A binder for the prophage CP4-57 regulatory protein (AlpA) of Kingella faces a mixed chemical problem. The site combines helices with loops, and greasy side chains with polar and charged ones. Burying nonpolar surface is generally favorable, but every polar group taken out of water needs a new partner.

Target sequence: MQLTETTAQELIKRIEQLAQSQQKTWLSTLTEKSTTLLTTQDIAQLTNFSYHHTYTDIVARPDFPRPIKISKAGKGRECRRWIAGEVISYLKSLSKI

Starting design, a helical minibinder of 85 residues: MSAKLLKKLRSFKSKRGLRKVFRLYRRAYRRVLRQVEQSLKDNREALKTADKETQKNIRQQLRFRQEVKRELQQDFRQVKAIVNQ

In silico complex, binder last:
Amino acid sequence: MQLTETTAQELIKRIEQLAQSQQKTWLSTLTEKSTTLLTTQDIAQLTNFSYHHTYTDIVARPDFPRPIKISKAGKGRECRRWIAGEVISYLKSLSKI
Amino acid sequence: MSAKLLKKLRSFKSKRGLRKVFRLYRRAYRRVLRQVEQSLKDNREALKTADKETQKNIRQQLRFRQEVKRELQQDFRQVKAIVNQ
């Protein structure tokens, strides 16, 4: 039983590492010129905040870029998307660099 | 996938234990695969109405996410083959 639990955890960690490393690599290529669409989860990873904090505080700020709504995003699932360049520009404006 | 982890899977003495490992792994694999496939679908939909510059960025996103999907599926096939031998 102990061997089964640790082995399953190692396999699951591998899955999560693959998803996270490819996601982070892609996000690092975004610029203020990027027009791709980001989800709340993408923004959370970009800013290194939790999904909950991103959802409740970051994207709810009055000065945060306005979202585009994608219809049929699923029941109870967030349907908002943001233009990546606008998010990057906003984040840079906060750092005053 | 790491050769060390595959060797560990091959060293299981209990088929019951190995099948339990596979069930837990498969559940997580299916969850993450669905998330990656949804992201691909969203990006392909956005590509339909995008201008030329936006299309370039979307294709880059598609390449990254397609590679994640490919690696996940390759890993899954390796584990499944060991479990089923």

All structures and binding outcomes here are computed rather than measured. Each mutant is made from, and compared with, the best design so far, called the baseline. Residues belong to the binder unless marked as the target's.

## Mutant 1: Ala28Leu/Glu53Met

The sequence containing Ala28Leu/Glu53Met is predicted to bind far more loosely. Ala28, in helix 2, rests against target Ile12, while Glu53, in helix 3, only grazes target Thr35. Leucine may crowd a snug spot, but the mutant yields no reliable structure in which to check.

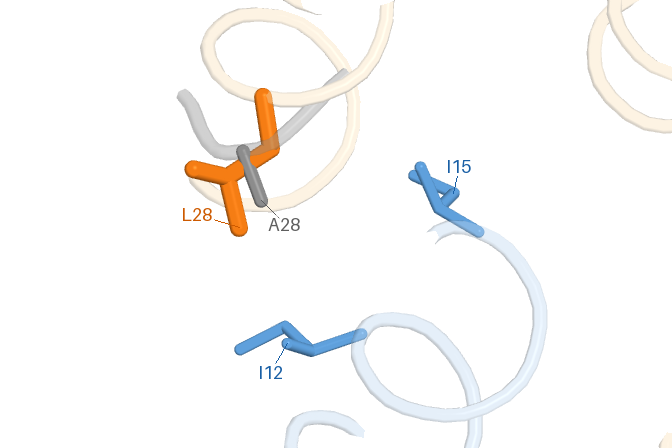
Ala28Leu beside target Ile12 and Ile15, with the old side chain gray, the new one orange and target residues blue. These views use one predicted model apiece and draw its polar contacts as dashes; some don't hold up in repeat predictions, and the text doesn't count them.

## Mutant 2: Thr54Asn/Phe64Thr

The Thr54Asn/Phe64Thr mutant is expected to bind better. In helix 3, Thr54 hydrogen-bonds to target Thr35, whereas Asn54 bonds to the backbone of target Lys33 and Thr35. Phe64 lies against target Thr25, Trp26 and Thr29; the smaller Thr64 meets target Gln22 and Trp26. Binder Asn43 also gains a hydrogen bond to the backbone of target Leu37. An amide plausibly suits exposed loop backbone, though neither change is isolated. Both enter the baseline.

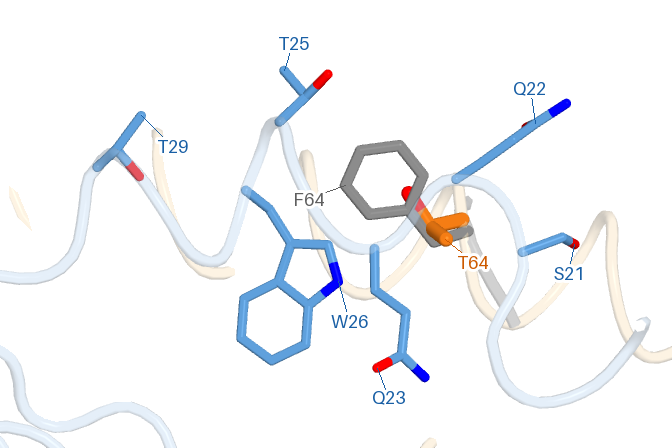
Phe64Thr near target Gln22, Thr25, Trp26 and Thr29.

## Mutant 3: Asp42Lys/Asn43Glu

The modelled grip of Asp42Lys/Asn43Glu neither tightens nor loosens appreciably. Helix 2 gives up the salt bridge from Asp42 to target Arg81 and the bond from Asn43 to target Leu37. The binder shifts, and new contacts with target Gln22 may compensate. The baseline stays.

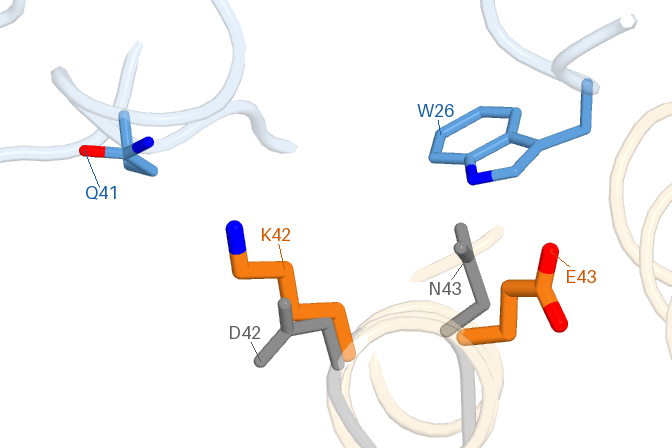
Asp42Lys/Asn43Glu near target Trp26 and Gln41, with the old binder laid onto the new pose.

## Mutant 4: Gln60Leu

Against the baseline, the predicted binding of Gln60Leu is judged far better. Gln60, in helix 3, already touches target Trp26; leucine keeps that contact and adds target Thr25. It probably covers the indole ring without the cost of pulling an amide out of water. Leu60 is carried forward.

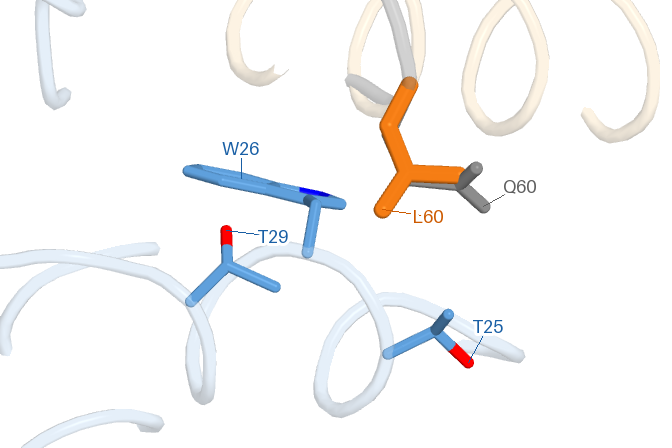
Gln60Leu beside target Thr25, Trp26 and Thr29.

## Mutant 5: Ile58Arg/Glu67Lys

The sequence containing Ile58Arg/Glu67Lys is computed to bind far more loosely. Ile58, in helix 3, leans on target Thr36. Arginine instead reaches target Trp26, Leu37 and Asp42, while the binder shifts and loses its helix 2 bonds to target Arg81 and Leu37. Lys67 loses a faint contact with target Gln22. New contacts apparently need not repay those they displace.

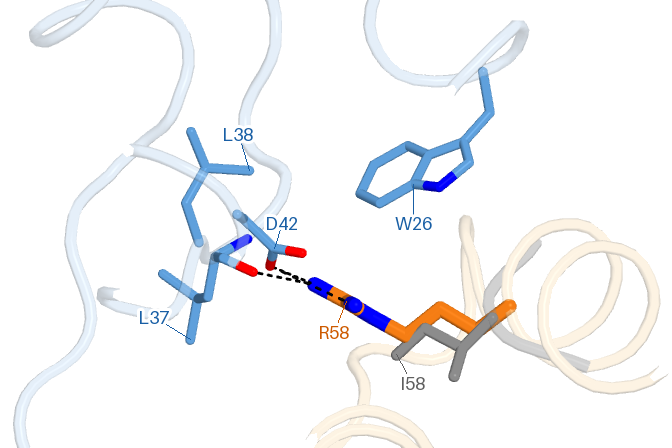
Ile58Arg near target Trp26, Leu37 and Asp42, with the old binder laid onto the new pose.

## Mutant 6: Lys8Tyr/Phe12Tyr

The Lys8Tyr/Phe12Tyr mutant is predicted to bind much worse. Lys8, in helix 1, pairs with target Glu10, and Phe12, in the following loop, covers target Leu3, Thr4 and Thr7. Both tyrosines settle on target Gln2 and Thr7. Losing the salt bridge and the nonpolar contact with target Leu3 is a likely cost.

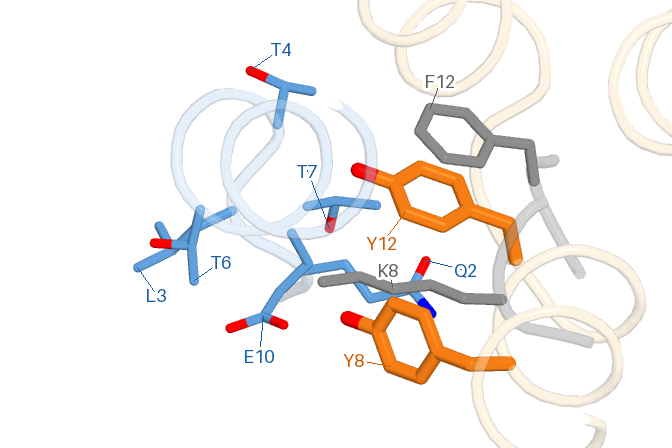
Lys8Tyr/Phe12Tyr near target Gln2, Leu3, Thr7 and Glu10.

## Mutant 7: Gln35Asp/Gln61Met

The computed grip of Gln35Asp/Gln61Met tightens. In helix 3, Met61 keeps glutamine's contact with target Trp26 and adds target Thr36, suggesting that a flexible nonpolar chain fits between them. In helix 2, Gln35 has no regular partner, while Asp35 just reaches target Arg77. Binder Arg65 also gains a hydrogen bond to target Gln23. Either change could be responsible, and both join the baseline.

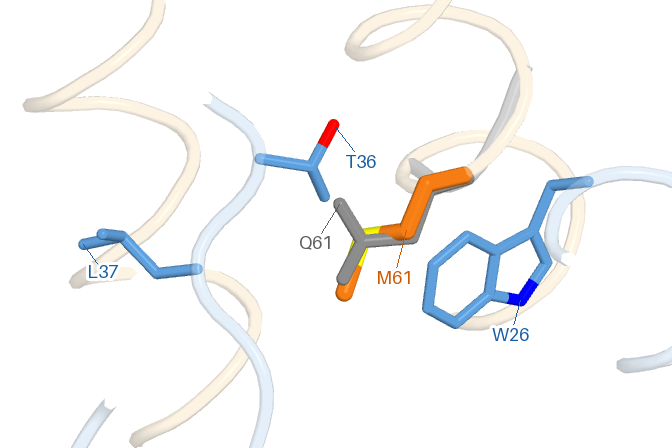
Gln61Met beside target Trp26, Thr36 and Leu37.

## Mutant 8: Ala46Arg/Leu72Thr

Compared with the baseline, Ala46Arg/Leu72Thr is judged worse in predicted binding. Arg46, in helix 2, retains alanine's contact with target Leu37 and adds a bond to the backbone of target Thr35. In helix 3, however, threonine hardly reaches target Ile15 and Leu18, which Leu72 covers. The lost nonpolar packing may outweigh the new bond.

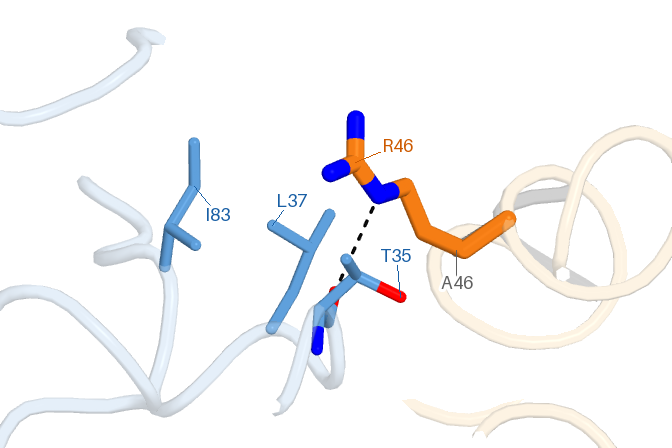
Ala46Arg near target Thr35, Leu37 and Ile83.

## Mutant 9: Met61Arg/Thr64Gly

The sequence containing Met61Arg/Thr64Gly is expected to bind far more loosely. Arg61 leaves target Thr36 and bonds to target Gln23 and Asp42. Glycine abandons threonine's contacts with target Gln22, Gln23 and Trp26, and may destabilize helix 3. The helix 2 bonds to target Arg81 and Leu37 also disappear.

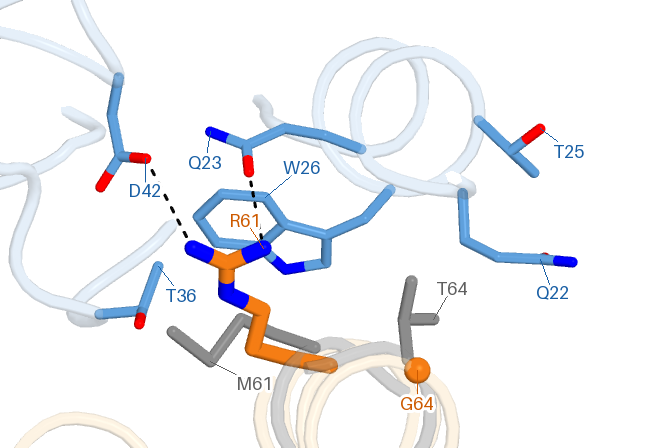
Met61Arg/Thr64Gly near target Gln23, Trp26, Thr36 and Asp42.

## Mutant 10: Tyr25Arg/Glu67Asp

The Tyr25Arg/Glu67Asp mutant is modelled as binding worse. Arg25, in helix 2, touches target Leu11 and Ile15 as tyrosine does, but a charge probably suits this greasy patch less well, and binder Met1 and Leu9 lose hold of target Leu11. Asp67 drops glutamate's marginal contact with target Gln22.

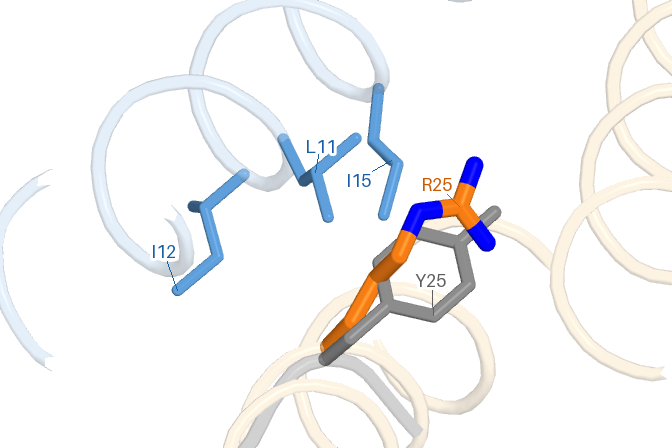
Tyr25Arg beside target Leu11, Ile12 and Ile15.

## Mutant 11: Ser39Tyr/Asn43Leu

The predicted grip of Ser39Tyr/Asn43Leu loosens greatly. Position 39, in helix 2, only skims the target with either side chain. Leucine cannot reproduce the hydrogen bond from Asn43 to the backbone of target Leu37 and finds no lasting partner. Binder Leu60 also loses target Trp26, which may add to the cost.

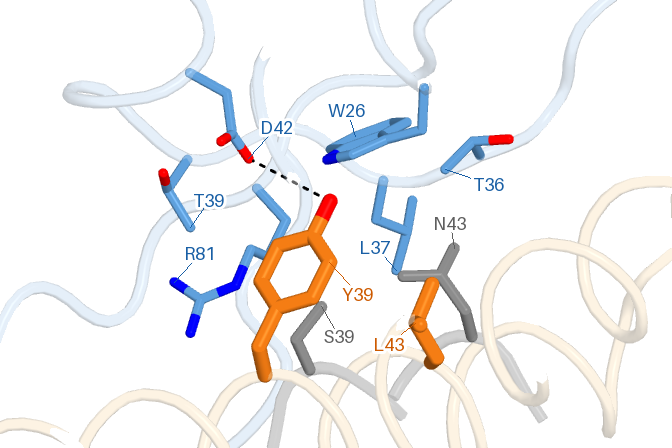
Ser39Tyr/Asn43Leu near target Leu37, Thr39, Asp42 and Arg81.

## Mutant 12: Asn54Thr/Met61Asn

Set against the baseline, Asn54Thr/Met61Asn has far worse computed binding. Threonine gives up asparagine's bonds to target Lys33 and Thr35, while Asn61 keeps target Trp26 but loses target Thr36. Both changes reduce contact with the same loop, and helix 2 again loses its bonds to target Arg81 and Leu37.

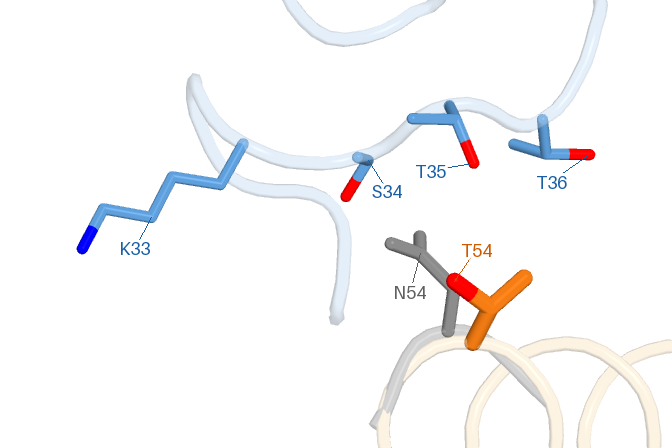
Asn54Thr beside target Lys33, Ser34, Thr35 and Thr36.

## Mutant 13: Leu60Phe/Arg65Gln

The sequence containing Leu60Phe/Arg65Gln is predicted to bind about as tightly. In this baseline Leu60 touches only target Trp26; phenylalanine adds target Thr25 and Thr29. Further along helix 3, Gln65 trades arginine's bonds to target Gln23 and Asp42 for a hydrogen bond to target Trp26. Gains and losses may cancel, and neither change is kept.

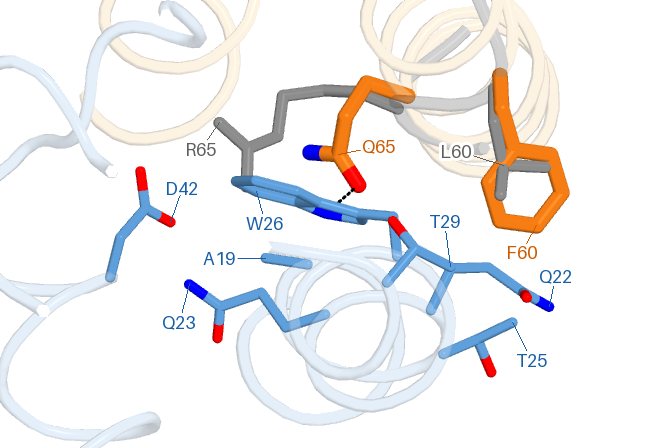
Leu60Phe/Arg65Gln near target Gln23, Trp26, Thr29 and Asp42.

## Mutant 14: Leu24Tyr/Asp42Gln

The Leu24Tyr/Asp42Gln mutant is expected to bind worse. Tyr24, in helix 2, sits on target Ala8 as leucine does. Gln42 stays against target Ile70 but replaces the salt bridge to target Arg81 with a hydrogen bond. Either extra bulk or lost charge pairing could matter, although mutant 3 tolerates losing that bridge.

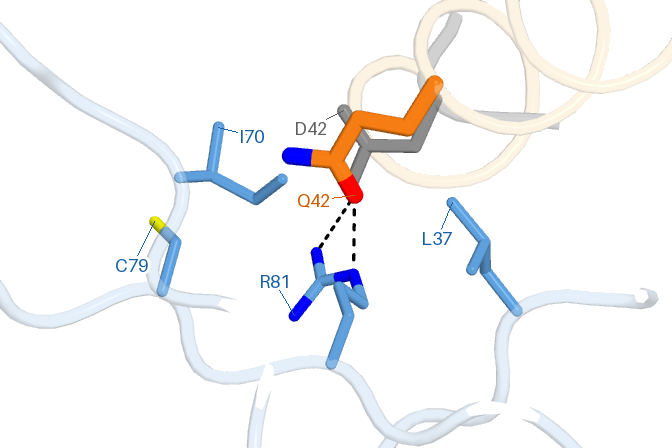
Asp42Gln near target Leu37, Ile70 and Arg81.

## Mutant 15: Leu60Tyr/Leu72Lys

The modelled grip of Leu60Tyr/Leu72Lys loosens sharply. Tyr60 keeps target Trp26 and adds target Thr29. Lys72 remains on target Ile15 but exchanges target Leu18 for Ala19. Both changes put polar groups where leucine meets nonpolar surface, so either may carry a burial penalty.

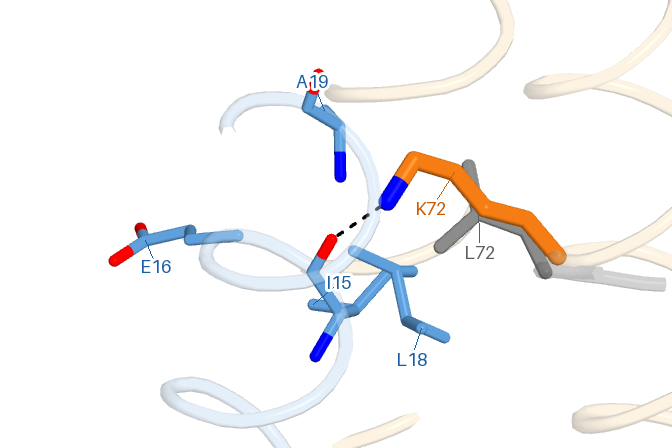
Leu72Lys beside target Ile15, Leu18 and Ala19.

## Mutant 16: Tyr25Ile/Asn54Phe

Relative to the baseline, the predicted binding of Tyr25Ile/Asn54Phe is judged far worse. The changes remove the ring lying on target Leu11 and Ile15 and the amide bonded to target Lys33 and Thr35. No dependable placement emerges, so the new contacts are unknown.

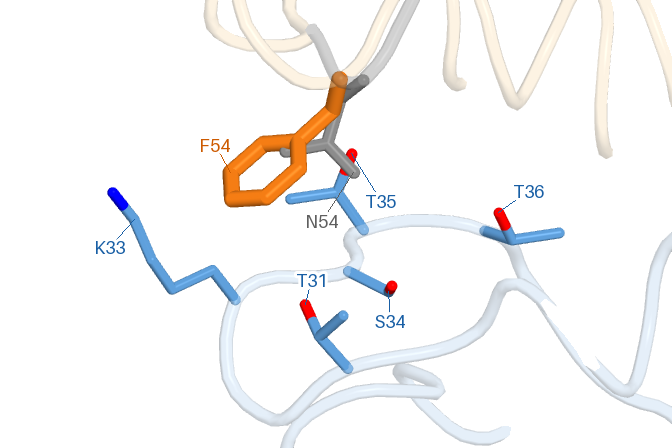
Asn54Phe near target Lys33, Ser34 and Thr35, with the mutant laid onto the baseline's pose.

## Mutant 17: Lys8Pro/Ala50His

The sequence containing Lys8Pro/Ala50His is computed to bind far more loosely. Proline loses lysine's contacts with target Leu3 and Glu10 and, lacking a backbone amide hydrogen, may distort helix 1. Ala50, in a loop, only brushes target Thr35, and histidine finds no partner.

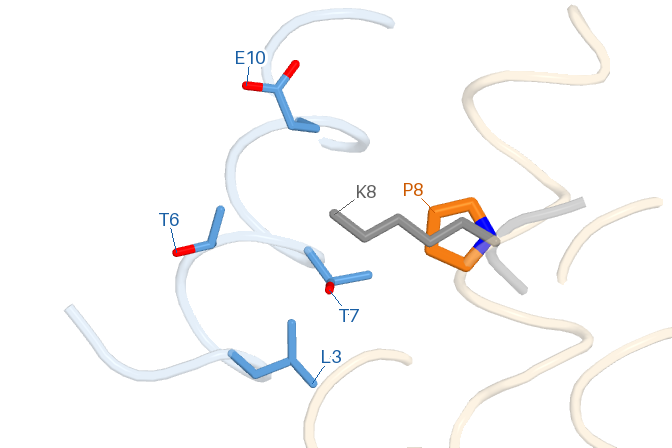
Lys8Pro near target Leu3, Thr7 and Glu10.

## Mutant 18: Asn43Val/Asn57Ser

The Asn43Val/Asn57Ser mutant is predicted to bind much worse. Ser57, in helix 3, turns a faint contact with target Thr29 into a hydrogen bond. Val43, however, loses the bond to target Leu37, and nearby binder Asp42 and Ala46 lose their contacts too, suggesting that this stretch of helix 2 disengages.

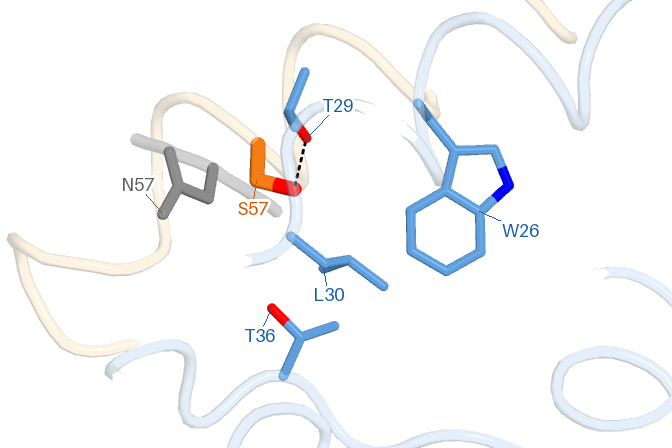
Asn57Ser near target Trp26, Thr29 and Leu30.

## Mutant 19: Asn57His/Val68Thr

The expected grip of Asn57His/Val68Thr is about unchanged. His57 lies more fully against target Thr29 than asparagine does. Also in helix 3, Thr68 swaps valine's contact with target Ala19 for a bond to the backbone of target Leu18. Binder Met61 and Thr64 lose some packing, perhaps offsetting any gain. The baseline stays.

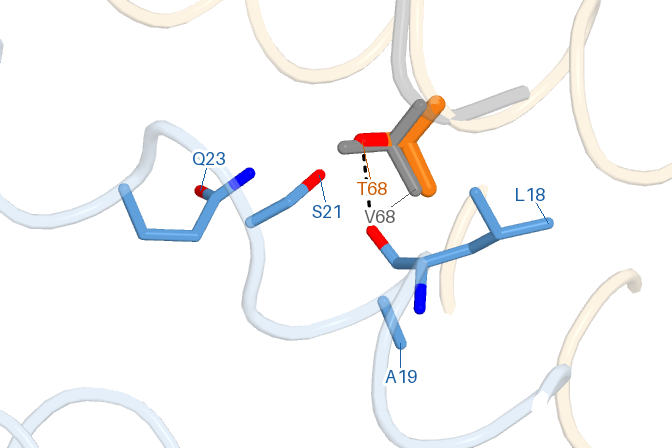
Val68Thr beside target Leu18, Ala19 and Ser21.

## What this target wants

The best design carries Gln35Asp/Thr54Asn/Gln60Leu/Gln61Met/Phe64Thr. It is predicted to bind far better than the start, with a confidently modelled interface.

Final sequence: MSAKLLKKLRSFKSKRGLRKVFRLYRRAYRRVLRDVEQSLKDNREALKTADKENQKNIRLMLRTRQEVKRELQQDFRQVKAIVNQ

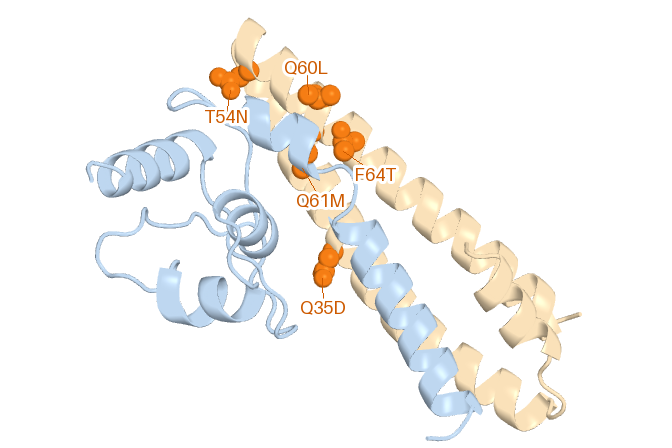
The whole final complex, with the target pale blue, the binder pale orange and side chains that differ from the start as orange spheres.

Around target Trp26, the predictions favor nonpolar cover. Leu60 is the clearest case, being the only change tested alone. Met61 and the compact Thr64 complete this patch, though each arrives with a partner change.

Along the target's first helix, they favor keeping Phe12, Tyr25, a small Ala28 and Leu72 against nonpolar surface, with Lys8 paired to target Glu10. At the target loop from Lys33 to Leu37, they favor short hydrogen-bonding amides, Asn54 and Asn43. Binder Asp42 supplies a negative charge for target Arg81, although a shifted pose can tolerate losing this bridge and the bonds to the loop backbone.

Paired changes leave individual blame uncertain, but the predictions argue against polar or charged residues at 72, arginine at 25, 58 or 61, nonpolar replacements at 43 and 54, and proline or glycine within contacting helices. A new hydrogen bond or salt bridge should always be weighed against the contacts lost in making it.